Mutations in a minibinder designed against a molybdopterin synthase subunit

The target was the molybdopterin synthase sulfur carrier subunit from Pezizomycotina.

Target sequence: MSTSTTFQIHYFASASTYTGKQTERLPAPLPLPQLFDTLESMYPGIKEKVLTSCGVSLGDEYVDVEADIQVMIHPGDEVAVIPPVSSG

Starting binder sequence: NSAERLVRTVIRTINMFTEQMLKKVTPKNISSIISSVKEFIIVFQQLASKYGNKGDYYLVDMAEDNIKYHKKKLKDLKKKKLLYFLMANQ

The predicted pose of the binder on its target:
Amino acid sequence: MSTSTTFQIHYFASASTYTGKQTERLPAPLPLPQLFDTLESMYPGIKEKVLTSCGVSLGDEYVDVEADIQVMIHPGDEVAVIPPVSSG
Amino acid sequence: NSAERLVRTVIRTINMFTEQMLKKVTPKNISSIISSVKEFIIVFQQLASKYGNKGDYYLVDMAEDNIKYHKKKLKDLKKKKLLYFLMANQ
């Protein structure tokens, strides 16, 4: 897929283990709130087993997938899925 | 370059999480915090391996510095967990 129609996602730790990948390109644009459901359709079980408390970065910024409902992932963007964060 | 940008963004994001968690360590949450710090060390080990394979030792050094930082925090957390256990069982 070309960079004009896709974004890059990077998987770390348990997310990398679950997907079997370090990185891949996914279709863009994608509304940020749809990211986890999109990953679930590709990797059944990932939401419950991995993503429930993962952090997500988009470009240079940490984003909240549940609260940042108007954020769009655009073609050429870089997304990272970062392992579980304790709610301290 | 995009590799450096990715590595810096991951470092910044994880360090923000670590600082947030370390502000409010309690007997109830310390095991969960330890688990998160262990996972963060794995992230930096993966980055060091990836860029070591590519010969980008500037990015390896950045990842290695963060491994050292988080291993120190992990050691301190494990000591604090032991103290919580001892205080709870006196």
């Amino acid at each position: 897929m070309s960079t004009s129609t896709t974004f890059q996602i990077h998987y770390f730790a348990s997310a990398s283990t679950y997907t079997g990948k370090q990185t891949e390109r996914l279709p863009a644009p994608l509304p940020l709130p749809q990211l986890f459901d999109t990953l679930e359709s590709m990797y059944p079980g990932i939401k419950e087993k991995v993503l429930t408390s993962c952090g997500v970065s988009l470009g240079d910024e940490y984003v909240d997938v549940e609260a940042d409902i108007q954020v769009m992932i655009h073609p050429g963007d870089e997304v990272a899925v970062i392992p579980p964060v304790s709610s301290g | 370059n995009s590799a450096e940008r990715l590595v810096r963004t991951v470092i910044r994001t994880i360090n923000m999480f670590t600082e947030q968690m370390l502000k409010k360590v309690t007997p109830k949450n310390i095991s969960s915090i330890i688990s998160s710090v262990k996972e963060f060390i794995i992230v930096f080990q993966q980055l060091a391996s990836k860029y070591g394979n590519k010969g980008d030792y500037y990015l390896v050094d950045m990842a290695e510095d963060n491994i050292k930082y988080h291993k120190k925090k992990l050691k301190d957390l494990k000591k604090k967990k032991l103290l919580y256990f001892l205080m709870a069982n006196q």

However plausible, the structures and binding effects described here were predicted by computation and never measured.

The first mutant of the starting design, F17I/Q46L, gave a large predicted loss of binding. Binder F17, in helix 1, had rested against target G55, Y62 and V85, while Q46, in helix 2, had hydrogen-bonded to the backbone of target A13. Leucine cannot supply that bond, but the mutant could not be placed reliably, and neither mutation could be blamed alone.

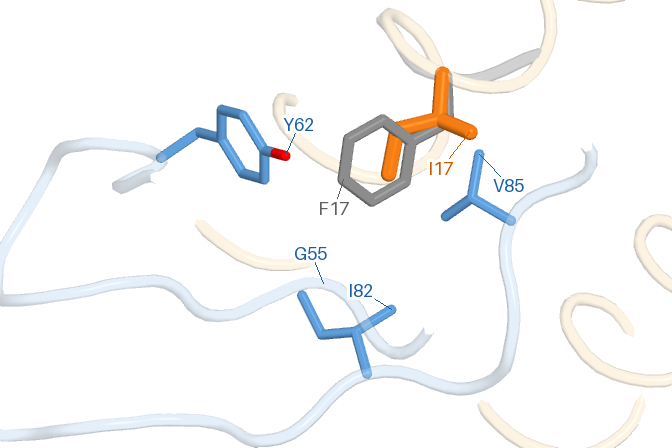
F17I overlaid on the earlier pose, with the old side chain gray, the new one orange and target G55, Y62, I82 and V85 blue. Throughout, dashed lines are the polar contacts of just the one model drawn; some don't hold up in repeat predictions, and the text doesn't count them.

With K24L/V43W, predicted binding was greatly reduced. Binder K24, in helix 1, had made no stable contact, whereas V43, in helix 2, had sat against target F12 and P83. Tryptophan may have been too large there, although no dependable complex emerged to show this.

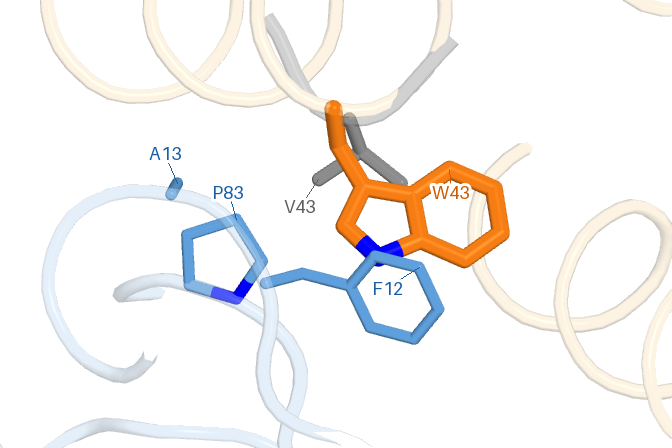
V43W overlaid on the earlier pose, beside target F12, A13 and P83.

M21A/S36W was less likely to bind, by the model. Binder M21 had touched target S86, and binder S36 had hydrogen-bonded to the backbone of target P84 and S86. Shortening the methionine or losing the serine hydroxyl could have loosened the hold on this loop, but the mutant's placement was uncertain.

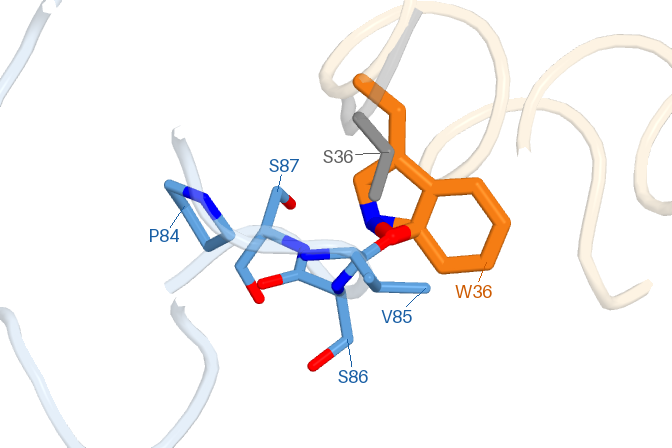
S36W beside target P84, V85, S86 and S87.

In helix 2, E39I/L47V produced a large predicted loss. Binder E39 had lain against target P83, and binder L47 against target F12. Both replacements branch close to the backbone, which may have suited these helical sites poorly; the new contacts could not be established.

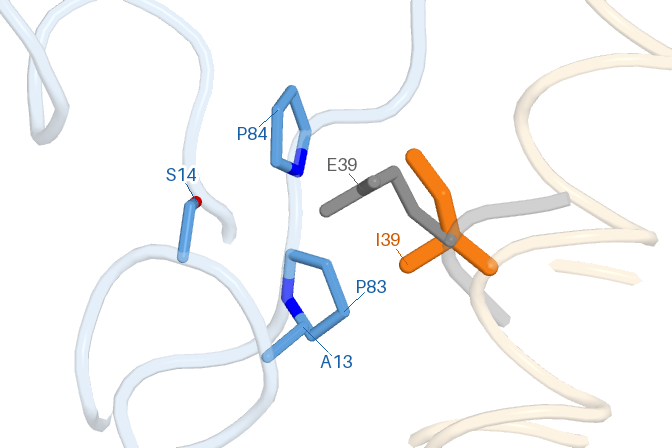
E39I with target A13, S14, P83 and P84.

Predicted binding also fell sharply for S36T/L47Y. Threonine kept a hydroxyl where binder S36 had bonded to the target backbone, but added a methyl group, and tyrosine introduced a ring at the site facing target F12. Crowding at either place was possible, though no reliable arrangement was found.

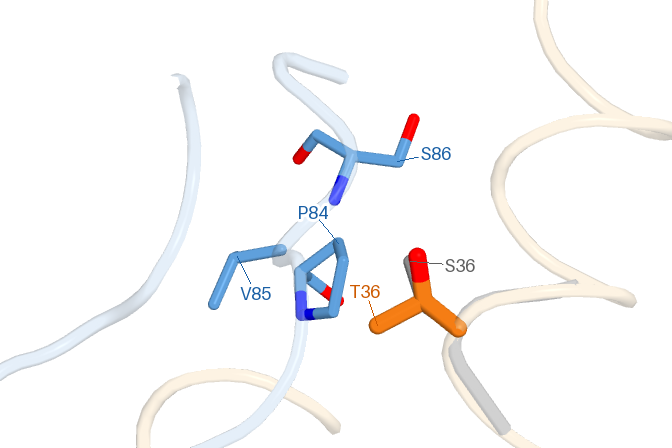
S36T overlaid on the earlier pose, near target P84, V85 and S86.

K50R, further along helix 2, brought a large predicted gain and became the current lead. The lysine had lacked a steady partner, whereas arginine hydrogen-bonded to target H10 and Q22. Its broad guanidinium group probably bridged these residues better than a lysine amine could. Elsewhere, binder Q46 gained a hydrogen bond to target S16, and binder R5 lost its packing against target D60.

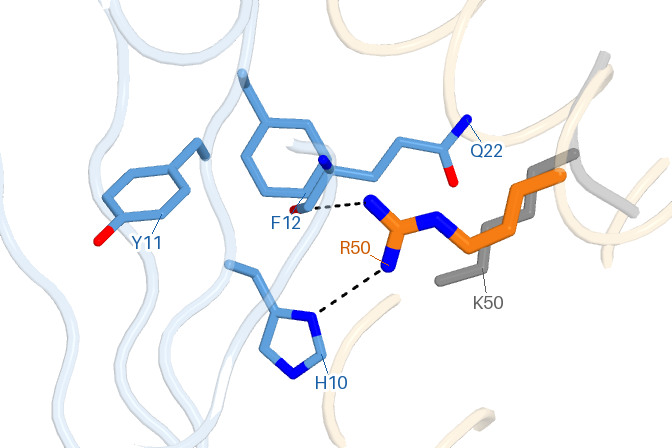
K50R with target H10, Y11, F12 and Q22.

R50M made the current lead far less likely to bind, by the model. Methionine, unable to donate side-chain hydrogen bonds, lost the links to target H10 and Q22 and only grazed Q22. Binder R5 returned to target D60, but binder Q46 lost target S16 and binder M21 lost target V85. Length alone therefore seemed insufficient at position 50.

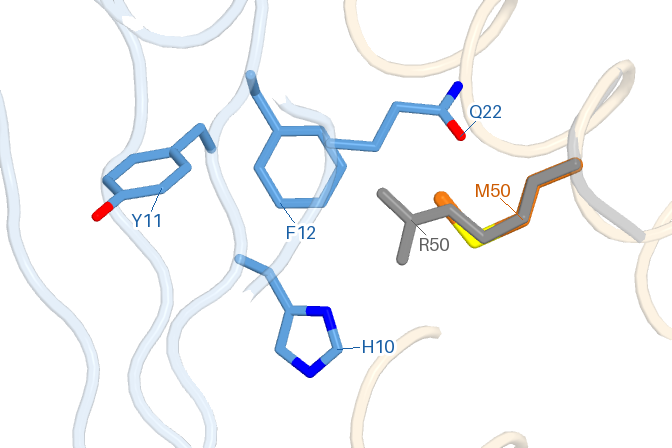
R50M with target H10, Y11, F12 and Q22.

The helix 1 mutant R5Y/F17Y showed a large predicted loss. Binder R5 had only brushed target G59 and D60, while Y5 settled against both and hydrogen-bonded to the D60 backbone. Binder Y17, however, kept target V85 but lost G55 and Y62. Its added hydroxyl may have fitted this largely nonpolar site badly, outweighing the new contacts.

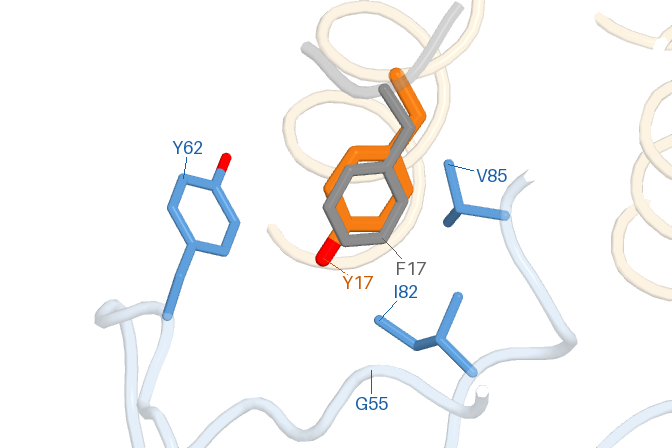
F17Y with target G55, Y62, I82 and V85.

S32D/E39D left predicted binding essentially unchanged and was not carried forward. In helix 2, D32 skimmed target S86 as the serine had, and D39 retained the contact with target P83. Binder Q46 also met target F12. The shorter acid thus appeared adequate at position 39.

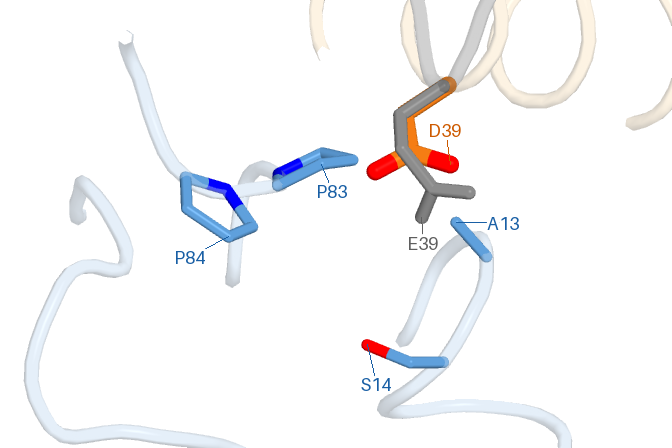
E39D beside target A13, S14, P83 and P84.

Predicted binding was improved by V10M/T13W, which joined K50R in the current lead. In helix 1, M10 kept valine's contact with target F12 and also reached I82. Binder T13 had touched target Y62 and I82; W13 lay against E61 and Y62 and hydrogen-bonded to the D60 backbone. Binder Q46 gained target F12, while binder I14 and M16 lost target I82 and Y62, respectively. Methionine's nonpolar reach may have helped, but the two mutations were not tested separately.

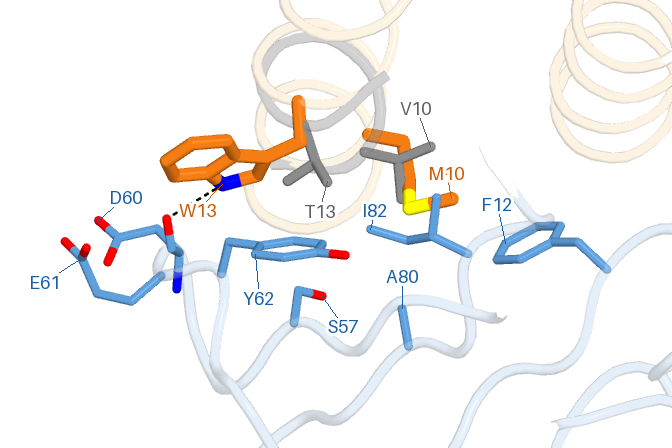
V10M/T13W among target F12, D60, E61, Y62 and I82.

S36M resulted in a large predicted loss. The binder serine's hydrogen bonds to the backbone of target P84 and S86 gave way to glancing contacts. Binder W13 also lost target D60 and E61, and binder M21 lost target V85, although binder I14 and R50 gained some packing. This single mutation suggested that the loop needed a small hydrogen-bonding partner, consistent with the earlier tryptophan and threonine mutants.

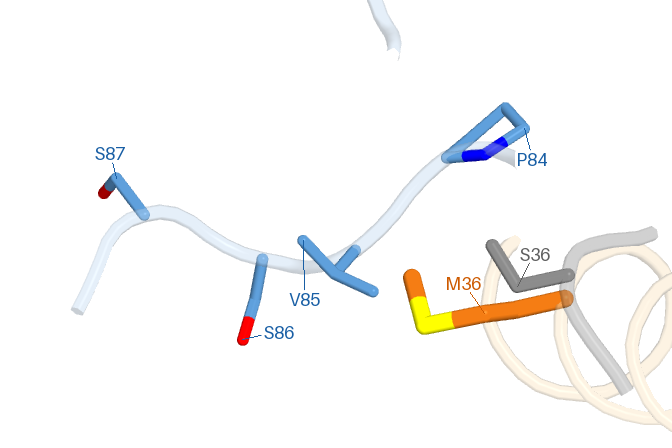
S36M beside target P84, V85, S86 and S87.

W13V/F17L was more likely to bind, by the model, and became the current lead, retaining M10 and R50. Binder V13 kept target Y62 but gave up D60 and E61, while L17 touched Y62 and V85 as phenylalanine had. Binder M16 regained target Y62. The smaller side chains may together have let helix 1 fit more comfortably around that tyrosine, and the tryptophan's hydrogen bond appeared dispensable.

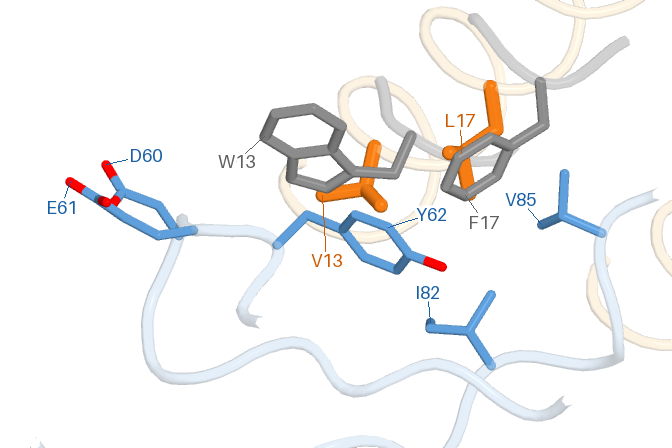
W13V/F17L with target D60, E61, Y62, I82 and V85.

For R12K/L47D, predicted binding was much reduced. Binder R12, in helix 1, had hydrogen-bonded to the backbone of target D60, and binder L47 had covered target F12. Lysine may have bonded less well, and a charged aspartate would be a poor partner for a phenyl ring. Without a credible complex, these explanations remained tentative.

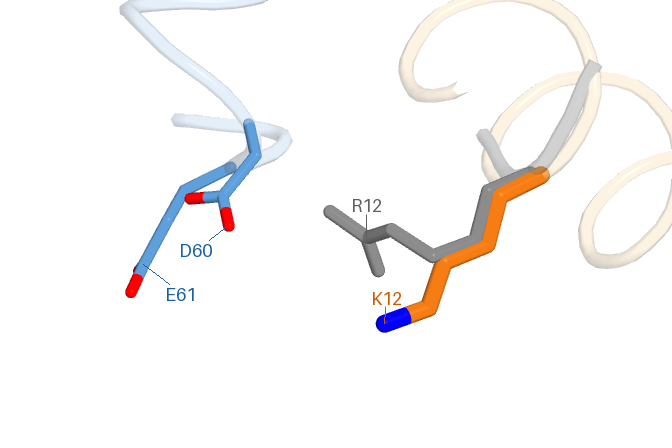
R12K overlaid on the earlier pose, near target D60 and E61.

V43I/L47F led to a large predicted loss. Binder V43 and L47, a helical turn apart, had both contacted target F12, with V43 also meeting P83. The replacements were still hydrophobic but larger, suggesting that space was tight, although the mutant's position on the target was unresolved.

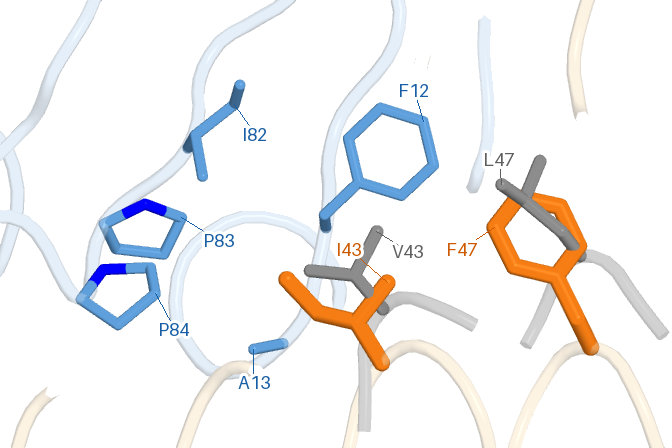
V43I/L47F with target F12, A13, I82, P83 and P84.

By the model, L17F/L47D was far less likely to bind. Binder L17 had contacted target Y62 and V85, and binder L47 target F12; no trustworthy arrangement was obtained after mutation. Because earlier leads had tolerated F17, and L47D had already accompanied a large loss, aspartate was the likelier cause, though it was never tested alone.

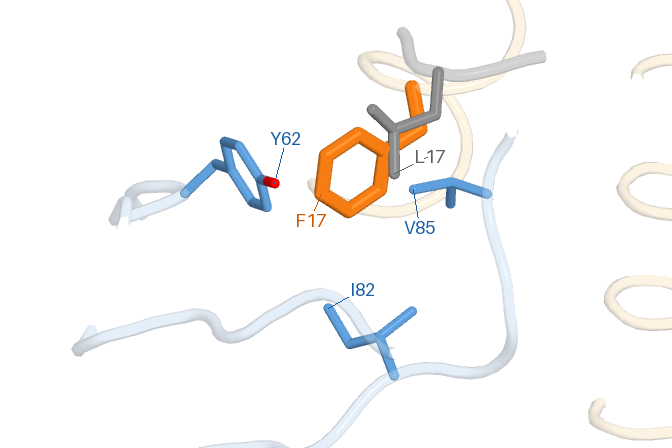
L17F beside target Y62, I82 and V85.

M10I/R50K strongly reduced predicted binding. Binder M10 had spanned target F12, A80 and I82, whereas isoleucine reached only F12. Binder R50 had hydrogen-bonded to target H10 and to both the side chain and backbone of Q22, but lysine scarcely met either residue. The earlier single mutations at position 50 implicated the loss of arginine, while the cost of M10I remained uncertain.

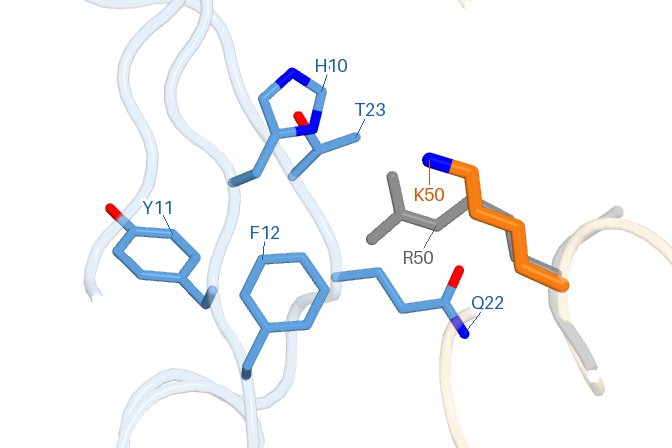
R50K with target H10, Y11, F12, Q22 and T23.

The best design overall was V10M/T13V/F17L/K50R, a large predicted gain over the starting binder, and its interface was modelled with confidence.

Final binder sequence: NSAERLVRTMIRVINMLTEQMLKKVTPKNISSIISSVKEFIIVFQQLASRYGNKGDYYLVDMAEDNIKYHKKKLKDLKKKKLLYFLMANQ

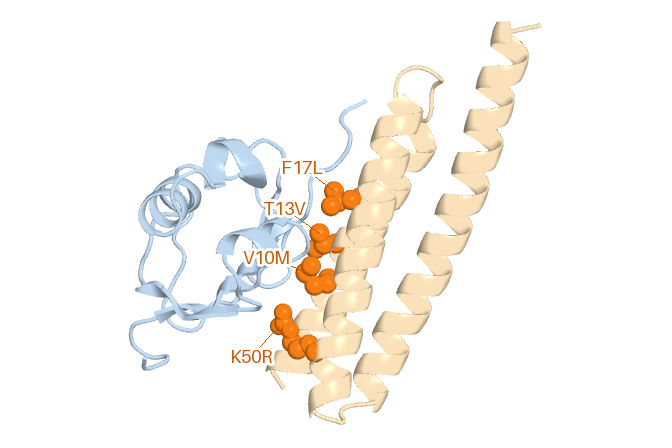
The whole final complex, with the target pale blue, the binder pale orange and the side chains changed from the start as orange spheres.

For this target, the predictions favored two helices presenting moderately sized hydrophobic side chains, flanked by hydrogen bonds. On binder helix 1, they favored a flexible M10 across target F12, A80 and I82, with aliphatic V13, M16 and L17 around target Y62, although the mutations at positions 10, 13 and 17 were only tested in pairs. On binder helix 2, F40, V43 and L47 covered target P83 and F12. The clearest polar preferences were arginine at binder position 50, for target H10 and Q22, and serine at position 36, for the backbone of target P84 and S86. Binder R12 added a hydrogen bond to target D60, and binder Q46 bonded to target A13 and S16.

The predictions argued against replacing binder S36 or R50. With less certainty, since the evidence came from paired mutations, they also disfavored enlarging V43, placing isoleucine or tyrosine at position 17, and exchanging L47 for a smaller, aromatic or acidic residue.